# Fitting a minibinder to a Microbacterium nuclear transport factor 2 family protein

Let us begin with the surface the binder covered. On our target, a nuclear transport factor 2 family protein from Microbacterium, a helix and neighboring strands presented aromatic and aliphatic side chains, bordered by loops carrying prolines and charged residues.

The target sequence: MDEISRAANSAIEQLELELIVRDFITVLNEGSTRELHAFLADDIRYQPSAERTICGRSAVVSMIEDIKHTFEEWRTSMVSVAVTGDVVLAEQSLVLRLPGCRPHLVMGFASFRLESSRIAAWHQIHA

The starting binder, a helical design of 66 residues: SDEDEKEIEKILFLAVKKFFFVAGKKDAEATIKLYDELLEKLSGFDVDEAKEFIEEKKEIVKKASQ

Here is the predicted structure of the unmutated complex.
């Protein structure tokens, strides 16, 4: 296998990781929370902020359910994405809205480490 | 006004950060306290639909905790 073929395989592998995370964000935004389970490792470690760590697939889904019920609209857009090794790094824009209010944009950054095509670590900040 | 909307955005951002501390913990009292705090901060703004929406969410939490 020559260098061109190896570079193409590496690019395909990186694209697969990015697409997994983009699909996760799509389900997070638009899908039922039931659909989230397939994206998460059983022992996922999730930091929704520097001060809190949530461990376990069911706990993460439960937290997401609570947050999504607080706002009429809670939607994350992927602004810029990079992949390094098994980690997907993302600049994100979060849209928040309450009924009768304008949507508000909050900037954020996230990292997602994947194992066996599932998210095993997820760190988030919002600015 | 644009200034009101910026203040509402600040209020919402702070609320999001606080909800990250309580979400998923099944701590109804802490969650209700945060809804009450959010309602108080919004009280100076003409956002009646938002206030009603938050009151409905608060009642859902109260009912689920009984």
């Amino acid at each position: 296998m020559d260098e061109i073929s190896r570079a193409a395989n590496s690019a395909i592998e990186q694209l697969e990781l990015e697409l997994i995370v983009r699909d996760f964000i799509t389900v997070l935004n638009e899908g039922s929370t039931r659909e989230l389970h397939a994206f998460l490792a059983d022992d996922i470690r999730y930091q929704p902020s520097a001060e809190r760590t949530i461990c376990g697939r069911s706990a993460v889904v439960s937290m997401i359910e609570d947050i999504k019920h607080t706002f009429e609209e809670w939607r994350t857009s992927m602004v810029s994405v990079a992949v390094t090794g098994d980690v997907v790094l993302a600049e994100q824009s979060l849209v928040l809205r309450l009924p009768g209010c304008r949507p508000h944009l909050v900037m954020g950054f996230a990292s997602f480490r994947l194992e066996s095509s599932r998210i095993a670590a997820w760190h988030q900040i919002h600015a | 006004s644009d200034e009101d909307e910026k203040e509402i955005e600040k209020i919402l951002f702070l609320a999001v950060k606080k909800f990250f501390f309580v979400a998923g913990k099944k701590d109804a009292e802490a969650t209700i306290k945060l809804y009450d705090e959010l309602l108080e901060k919004l009280s100076g703004f003409d956002v009646d639909e938002a206030k009603e929406f938050i009151e409905e969410k608060k009642e859902i939490v109260k009912k689920a905790s009984q």

All the structures and binding effects here were predicted by computation, and none was measured. A script chose the substitutions, making each design from the best one so far, which I will call the template.

## 1. F20I

We modeled F20I, and it appeared to impair binding severely. In the binder's first helix, Phe20 had rested against the target's Pro48, Met63, Ile67, Trp74 and His126, with a backbone hydrogen bond to Arg52. Isoleucine gave no reliable bound structure, probably because a shorter, branched side chain could not fill the ring's place. We kept the template.

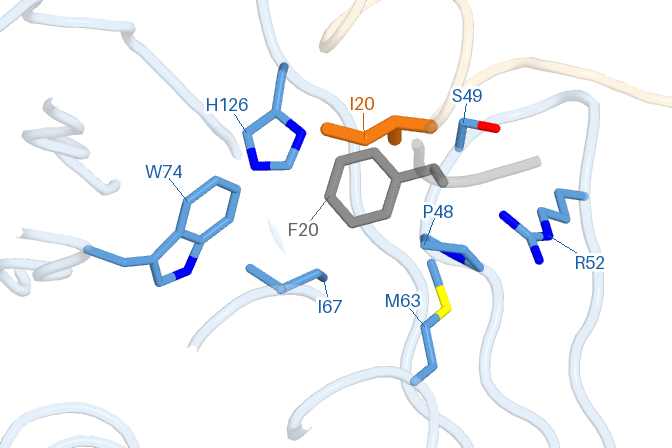
F20I beside target Pro48, Met63, Ile67, Trp74 and His126, with the old side chain gray, the new one orange and target residues blue. Here and below, any dashes link polar atoms that lie close in one sampled model; a bond that most other predictions lack is treated as absent in the text.

## 2. E9D, F20I and A50I

When we introduced E9D, F20I and A50I, we saw looser predicted binding and set the design aside. Binder Glu9 had touched target His104, while Ala50, in the third helix, had met target Leu98 and Pro99. The decline was milder than with F20I alone, but the complex was too uncertain to tell us why.

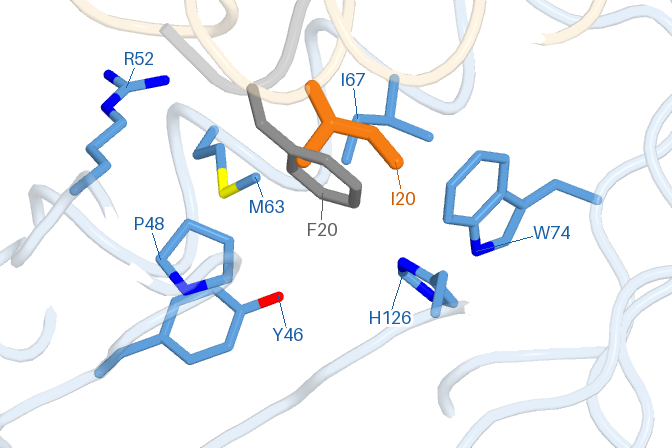
F20I among target Tyr46, Pro48, Met63, Ile67 and Trp74.

## 3. E5G, Y35Q and E49M

With E5G, Y35Q and E49M, the prediction was a far poorer binder than the template, which stayed. Binder Glu5 had formed a salt bridge with target Arg102, Tyr35 had hydrogen-bonded to target Thr70, and Glu49 had lain against target Pro99 and Gly100. No dependable arrangement emerged. Losing the charge or the ring could have hurt, as could glycine loosening the helix.

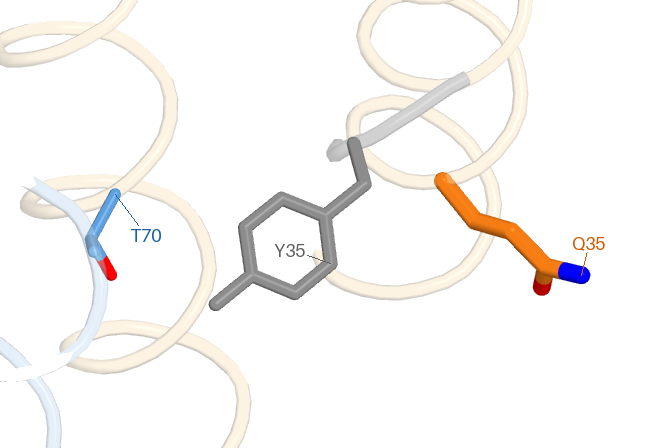
Y35Q near target Thr70, with the variant overlaid on the template's pose.

## 4. K57V

As for K57V, the design ended up binding worse in the calculation and was dropped. Lys57, in the binder's third helix, had leaned on target His69. The variant's placement was unclear, but valine may have been too short to reach, and it generally suits helices less well.

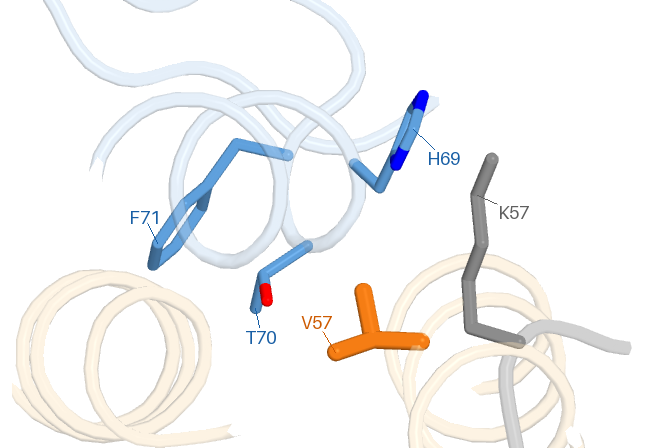
K57V near target His69, Thr70 and Phe71, overlaid on the template's pose.

## 5. E9L, F21L and I54Y

Against the template, E9L, F21L and I54Y were predicted to leave a poorer binder, so we moved on without them. Binder Glu9 had contacted target His104, Phe21 had made a backbone hydrogen bond to target Arg52, and Ile54 had met target Leu98. Tyrosine might have crowded that last contact, though we had no trustworthy structure and could not separate the substitutions.

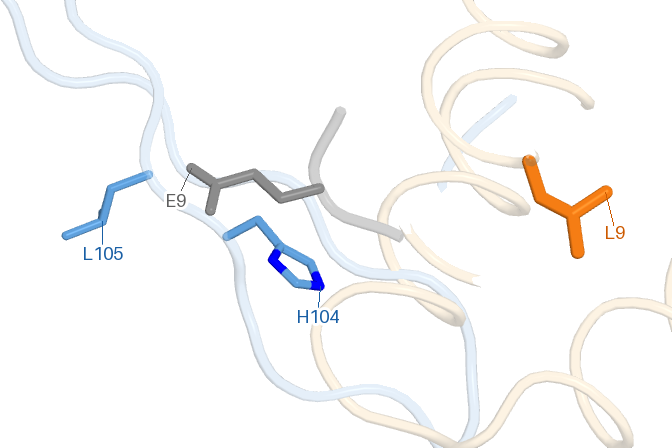
E9L near target His104 and Leu105, overlaid on the template's pose.

## 6. A23K

A23K, the model suggested, rendered the design less potent at binding, and it was not kept. In the loop after the binder's first helix, Ala23 had nestled against target Met63 and Ile67, with a backbone hydrogen bond to Arg52. The variant found no convincing fit. A long, charged side chain was plausibly unwelcome in this snug, nonpolar spot.

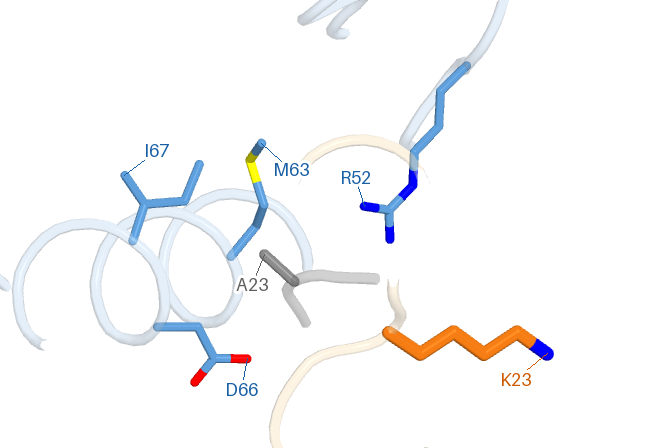
A23K near target Arg52, Met63, Asp66 and Ile67, overlaid on the template's pose.

## 7. F21E

Here we modeled F21E, and it appeared to leave binding essentially unaffected, so the template stood. Binder Glu21 retained the backbone hydrogen bond to target Arg52 but approached the like charge of target Glu51. Elsewhere, binder Tyr35 and Ile54 lost their packing against the target. Apparently the ring at position 21 had contributed little.

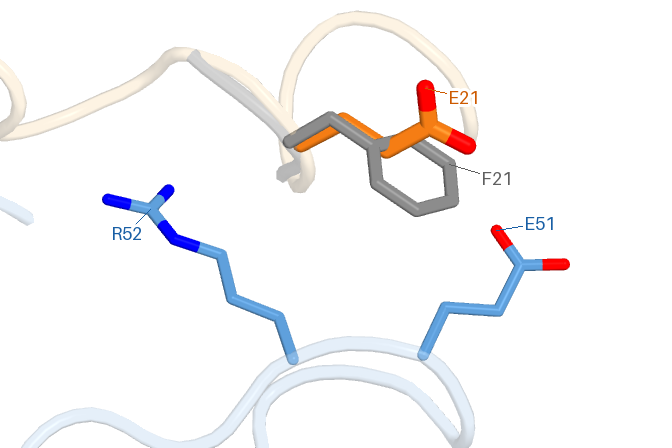
F21E beside target Glu51 and Arg52.

## 8. F20E, F21E and Y35S

On introducing F20E, F21E and Y35S, we saw much looser computed binding and retained the template. The binder had given up the rings that met the target's Met63 patch and Thr70, and could no longer be placed reliably. Since F21E alone had been tolerated, suspicion fell on the other substitutions, especially a charge facing nonpolar surface at position 20.

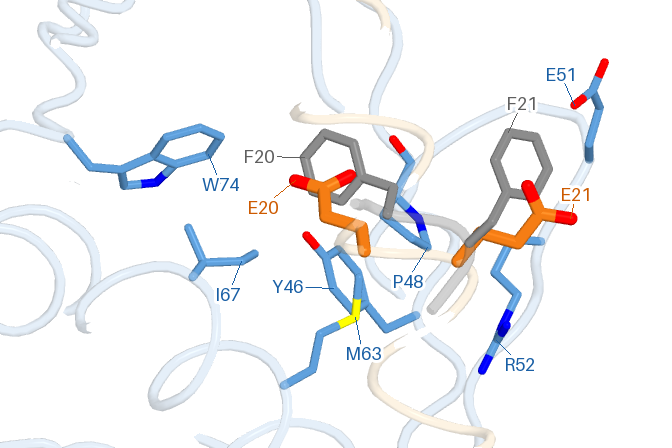
F20E and F21E near target Pro48, Glu51, Arg52, Met63, Ile67 and Trp74.

## 9. F13D, F21L and T31L

With F13D, F21L and T31L, the prediction was a better binder than the template. Binder Phe13 had lain against target Val106, His126 and Ala127, whereas Asp13 only grazed His104 and Ala127. Leu21 merely brushed the target loop around Arg52, and position 31, in the second helix, had no lasting target contact before or after.

Elsewhere, binder Glu49 gained a hydrogen bond to the backbone of target Gly100, and Lys57 a backbone hydrogen bond to target His69. Perhaps the binder had settled differently, but no single substitution could take credit. This became the template.

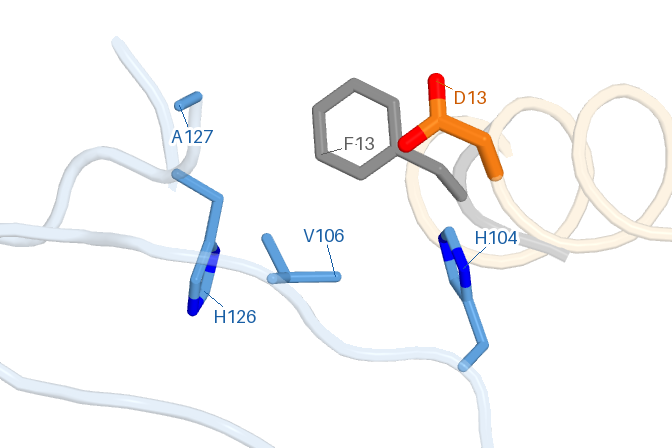
F13D beside target His104, Val106, His126 and Ala127.

## 10. V22A

As for V22A, the design ended up binding about as well as before in the model. Either side chain at binder position 22 only skimmed target Arg52, so trimming it presumably cost little, although the bond from binder Glu49 to target Gly100 disappeared. Valine stayed.

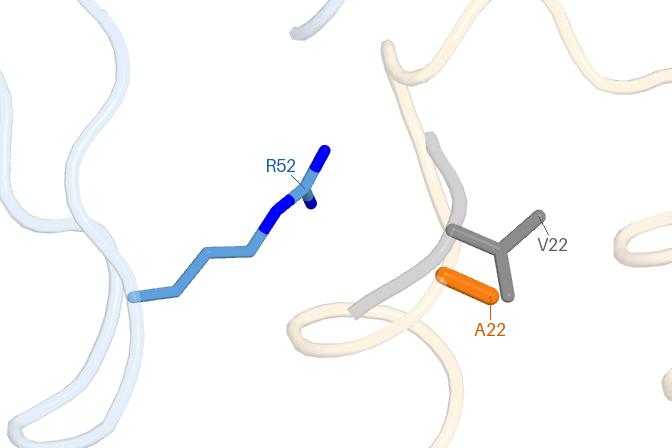
V22A beside target Arg52.

## 11. A23M, G24I and F53L

Against the template, A23M, G24I and F53L were predicted to leave a far poorer binder, and were discarded. Binder Ala23 had touched target Met63, Gly24 had made a backbone hydrogen bond to target Asp66, and Phe53 had sat among target Phe71, Glu72, Leu98 and Pro99. Without a credible complex, we could only infer a crowded loop, an underfilled pocket, or both.

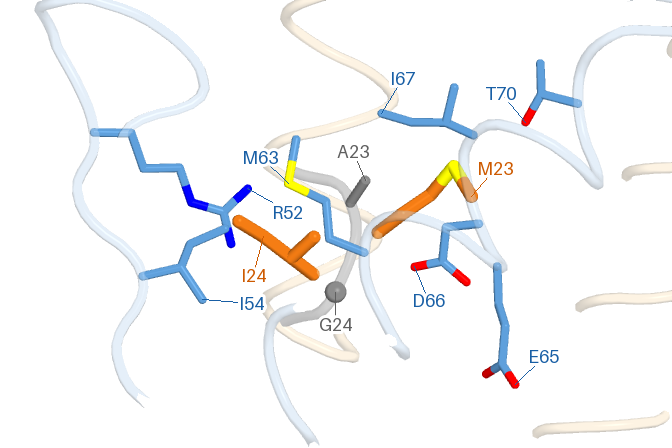
A23M and G24I near target Arg52, Met63, Asp66 and Ile67, overlaid on the template's pose.

## 12. Y35H

Y35H, by our calculation, rendered the design much less potent at binding, and we kept tyrosine. From the binder's second helix, Tyr35 had both pressed against target Thr70 and hydrogen-bonded to it. Histidine left the binding geometry unresolved. Its shorter reach probably prevented it from doing both jobs.

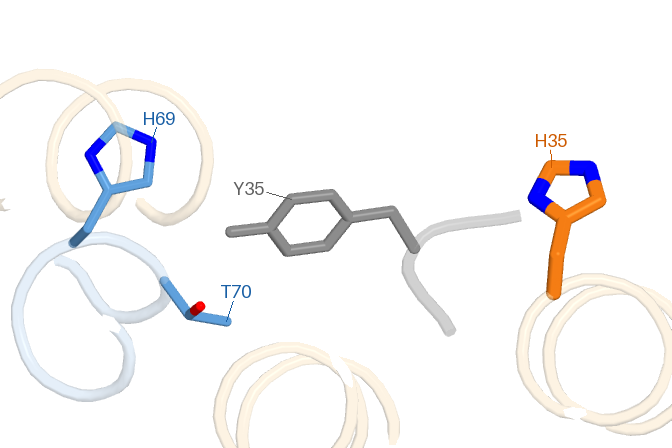
Y35H near target His69 and Thr70, overlaid on the template's pose.

## 13. E5G, F53L and I54V

We modeled E5G, F53L and I54V together, and they appeared to impair binding greatly. Binder Glu5 had rested on target Arg102, while Phe53 and Ile54 had shared target Leu98. Every substitution shrank a contacting side chain, so lost packing seemed plausible, although no clear bound structure was available to confirm it. The template held.

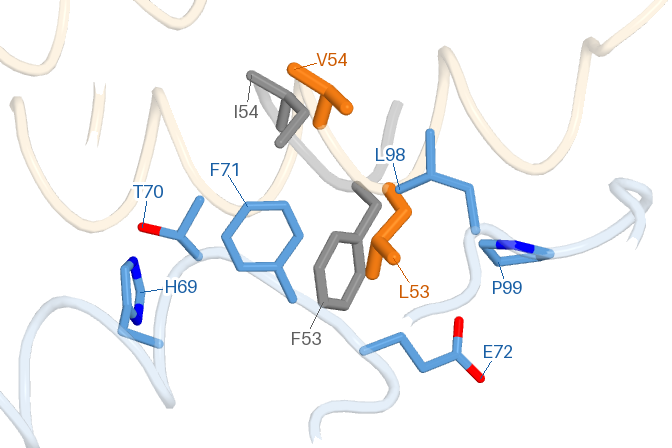
F53L and I54V near target Phe71, Glu72, Leu98 and Pro99.

## 14. L12D, L31K and K57E

When we introduced L12D, L31K and K57E, we saw far looser predicted binding and carried none forward. Binder Leu12 had covered target Leu98 and His104, Lys57 had engaged target His69, and Leu31 had made no persistent target contact. The variant's position was doubtful. Burying aspartate against a leucine was one likely cost, though the other charges could also have mattered.

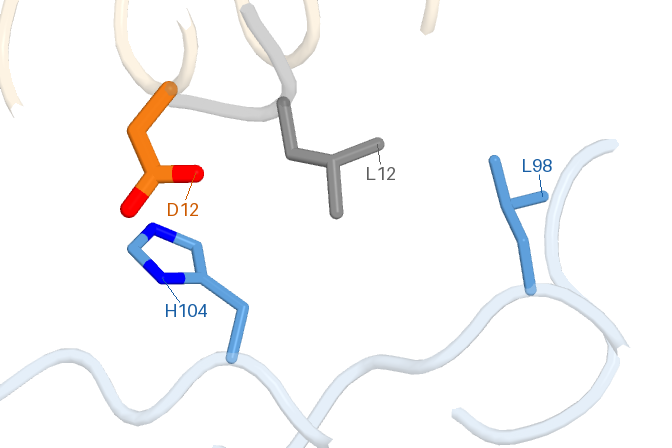
L12D near target Leu98 and His104, overlaid on the template's pose.

## 15. V16Y

With V16Y, we had a design expected to bind better than the template. In the binder's first helix, Val16 had touched target Phe71, Trp74 and Leu96. Tyrosine kept those partners, reached Leu94 and His126, and hydrogen-bonded to Trp74, suggesting that valine had left room unfilled.

Binder Asp13 also gained packing and a hydrogen bond with target His104, while some contacts lapsed, including that of binder Phe20 with target Trp74. We adopted this template.

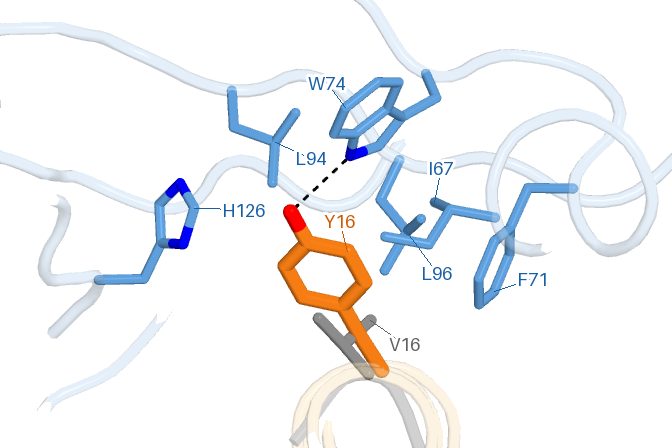
V16Y among target Phe71, Trp74, Leu94, Leu96 and His126.

## 16. Y16V, A23I and K57R

As for Y16V, A23I and K57R, the design ended up binding far worse in the prediction and was set aside. Binder Val16 now packed only against target Trp74. Ile23 met target Asp66, Ile67 and Thr70 but left Met63, and Arg57 bonded to the backbone of target His69 without packing against it. Binder Tyr35 also lost its hydrogen bond to target Thr70. Beyond the loss of the ring at position 16, a bulkier loop may have shifted the binder.

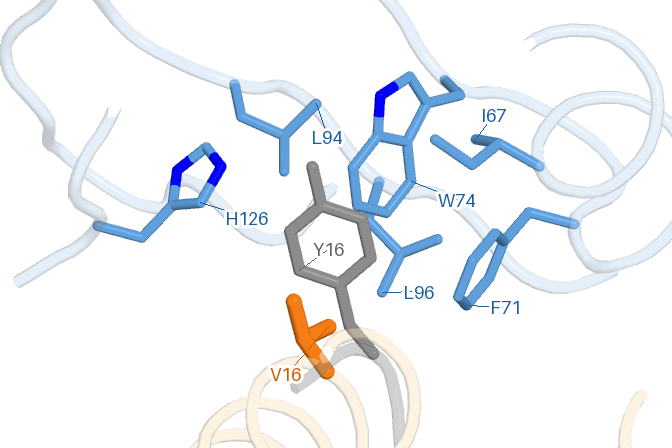
Y16V among target Phe71, Trp74, Leu94, Leu96 and His126.

## 17. F53R

Against the template, F53R was predicted to leave a much poorer binder. Arginine, in the binder's third helix, formed a salt bridge with target Glu72 and still touched Pro99, but gave up the ring's packing against Phe71 and Leu98. Binder Ile54 also lost target Leu98. The new charge pair apparently could not repay the lost nonpolar contact, and phenylalanine stayed.

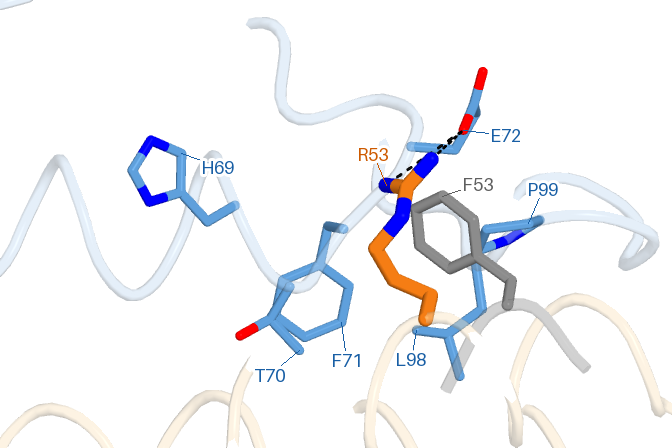
F53R beside target Phe71, Glu72, Leu98 and Pro99.

## 18. A15F

A15F, the model suggested, rendered the design more potent at binding. Ala15, in the binder's first helix, had lacked a steady partner, whereas phenylalanine reached target Thr70 and Phe71. Binder Phe19 also spread onto target Asp66 and Ile67.

In exchange, binder Tyr16 lost its contact with target Phe71 and its hydrogen bond to Trp74, and binder Asp2 lost its salt bridge to target Arg102. The broader packing seemingly outweighed these losses, and this became the template.

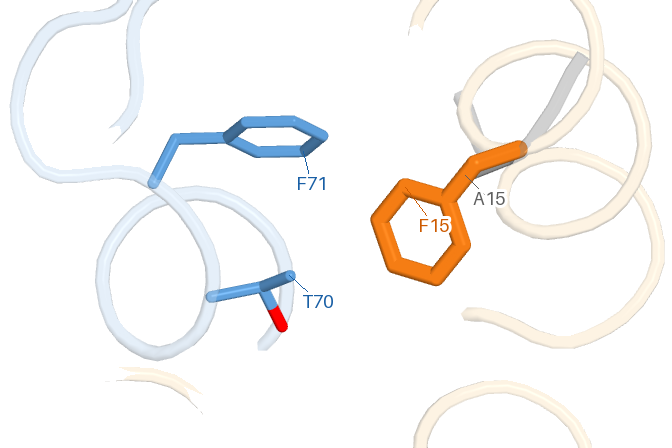
A15F beside target Thor70 and Phe71.

## What the target asked of a binder

The best design overall carried F13D, A15F, V16Y, F21L and T31L. It was predicted to bind far better than the start, with a confidently modeled interface.

Its sequence: SDEDEKEIEKILDLFYKKFFLVAGKKDAEALIKLYDELLEKLSGFDVDEAKEFIEEKKEIVKKASQ

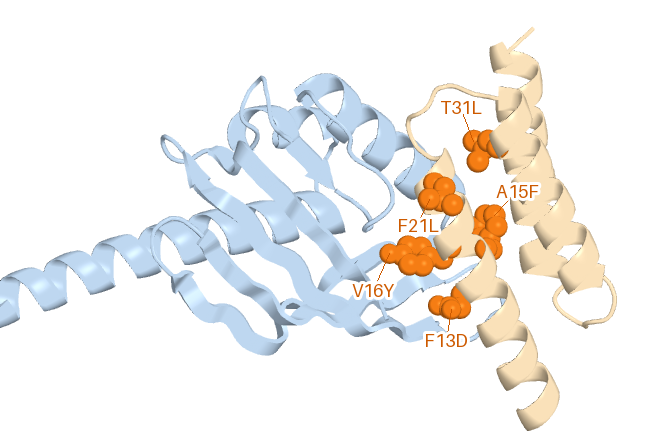
The whole final complex, with the target pale blue, the binder pale orange and side chains differing from the start as orange spheres.

The predictions favored an aromatic face on the binder's first helix: Phe15 and Phe19 over target Thr70 and Phe71, Tyr16 against target Leu94 and Leu96 with a hydrogen bond to His126, and Phe20 among target Pro48, Met63, Ile67 and Trp74. From the other helices, they favored Tyr35 at target Thr70, Phe53 between target Phe71 and Leu98, and the long side chain of Lys57 along target His69.

Binder positions 21 and 22 tolerated the single substitutions tried, while the case for nonpolar Leu12, polar Asp13 and tiny Gly24 rested on combined substitutions. Above all, the predictions favored keeping position 23 small, and avoiding shorter side chains at positions 20 and 35 or a charge in place of the rings that met the target's nonpolar surface.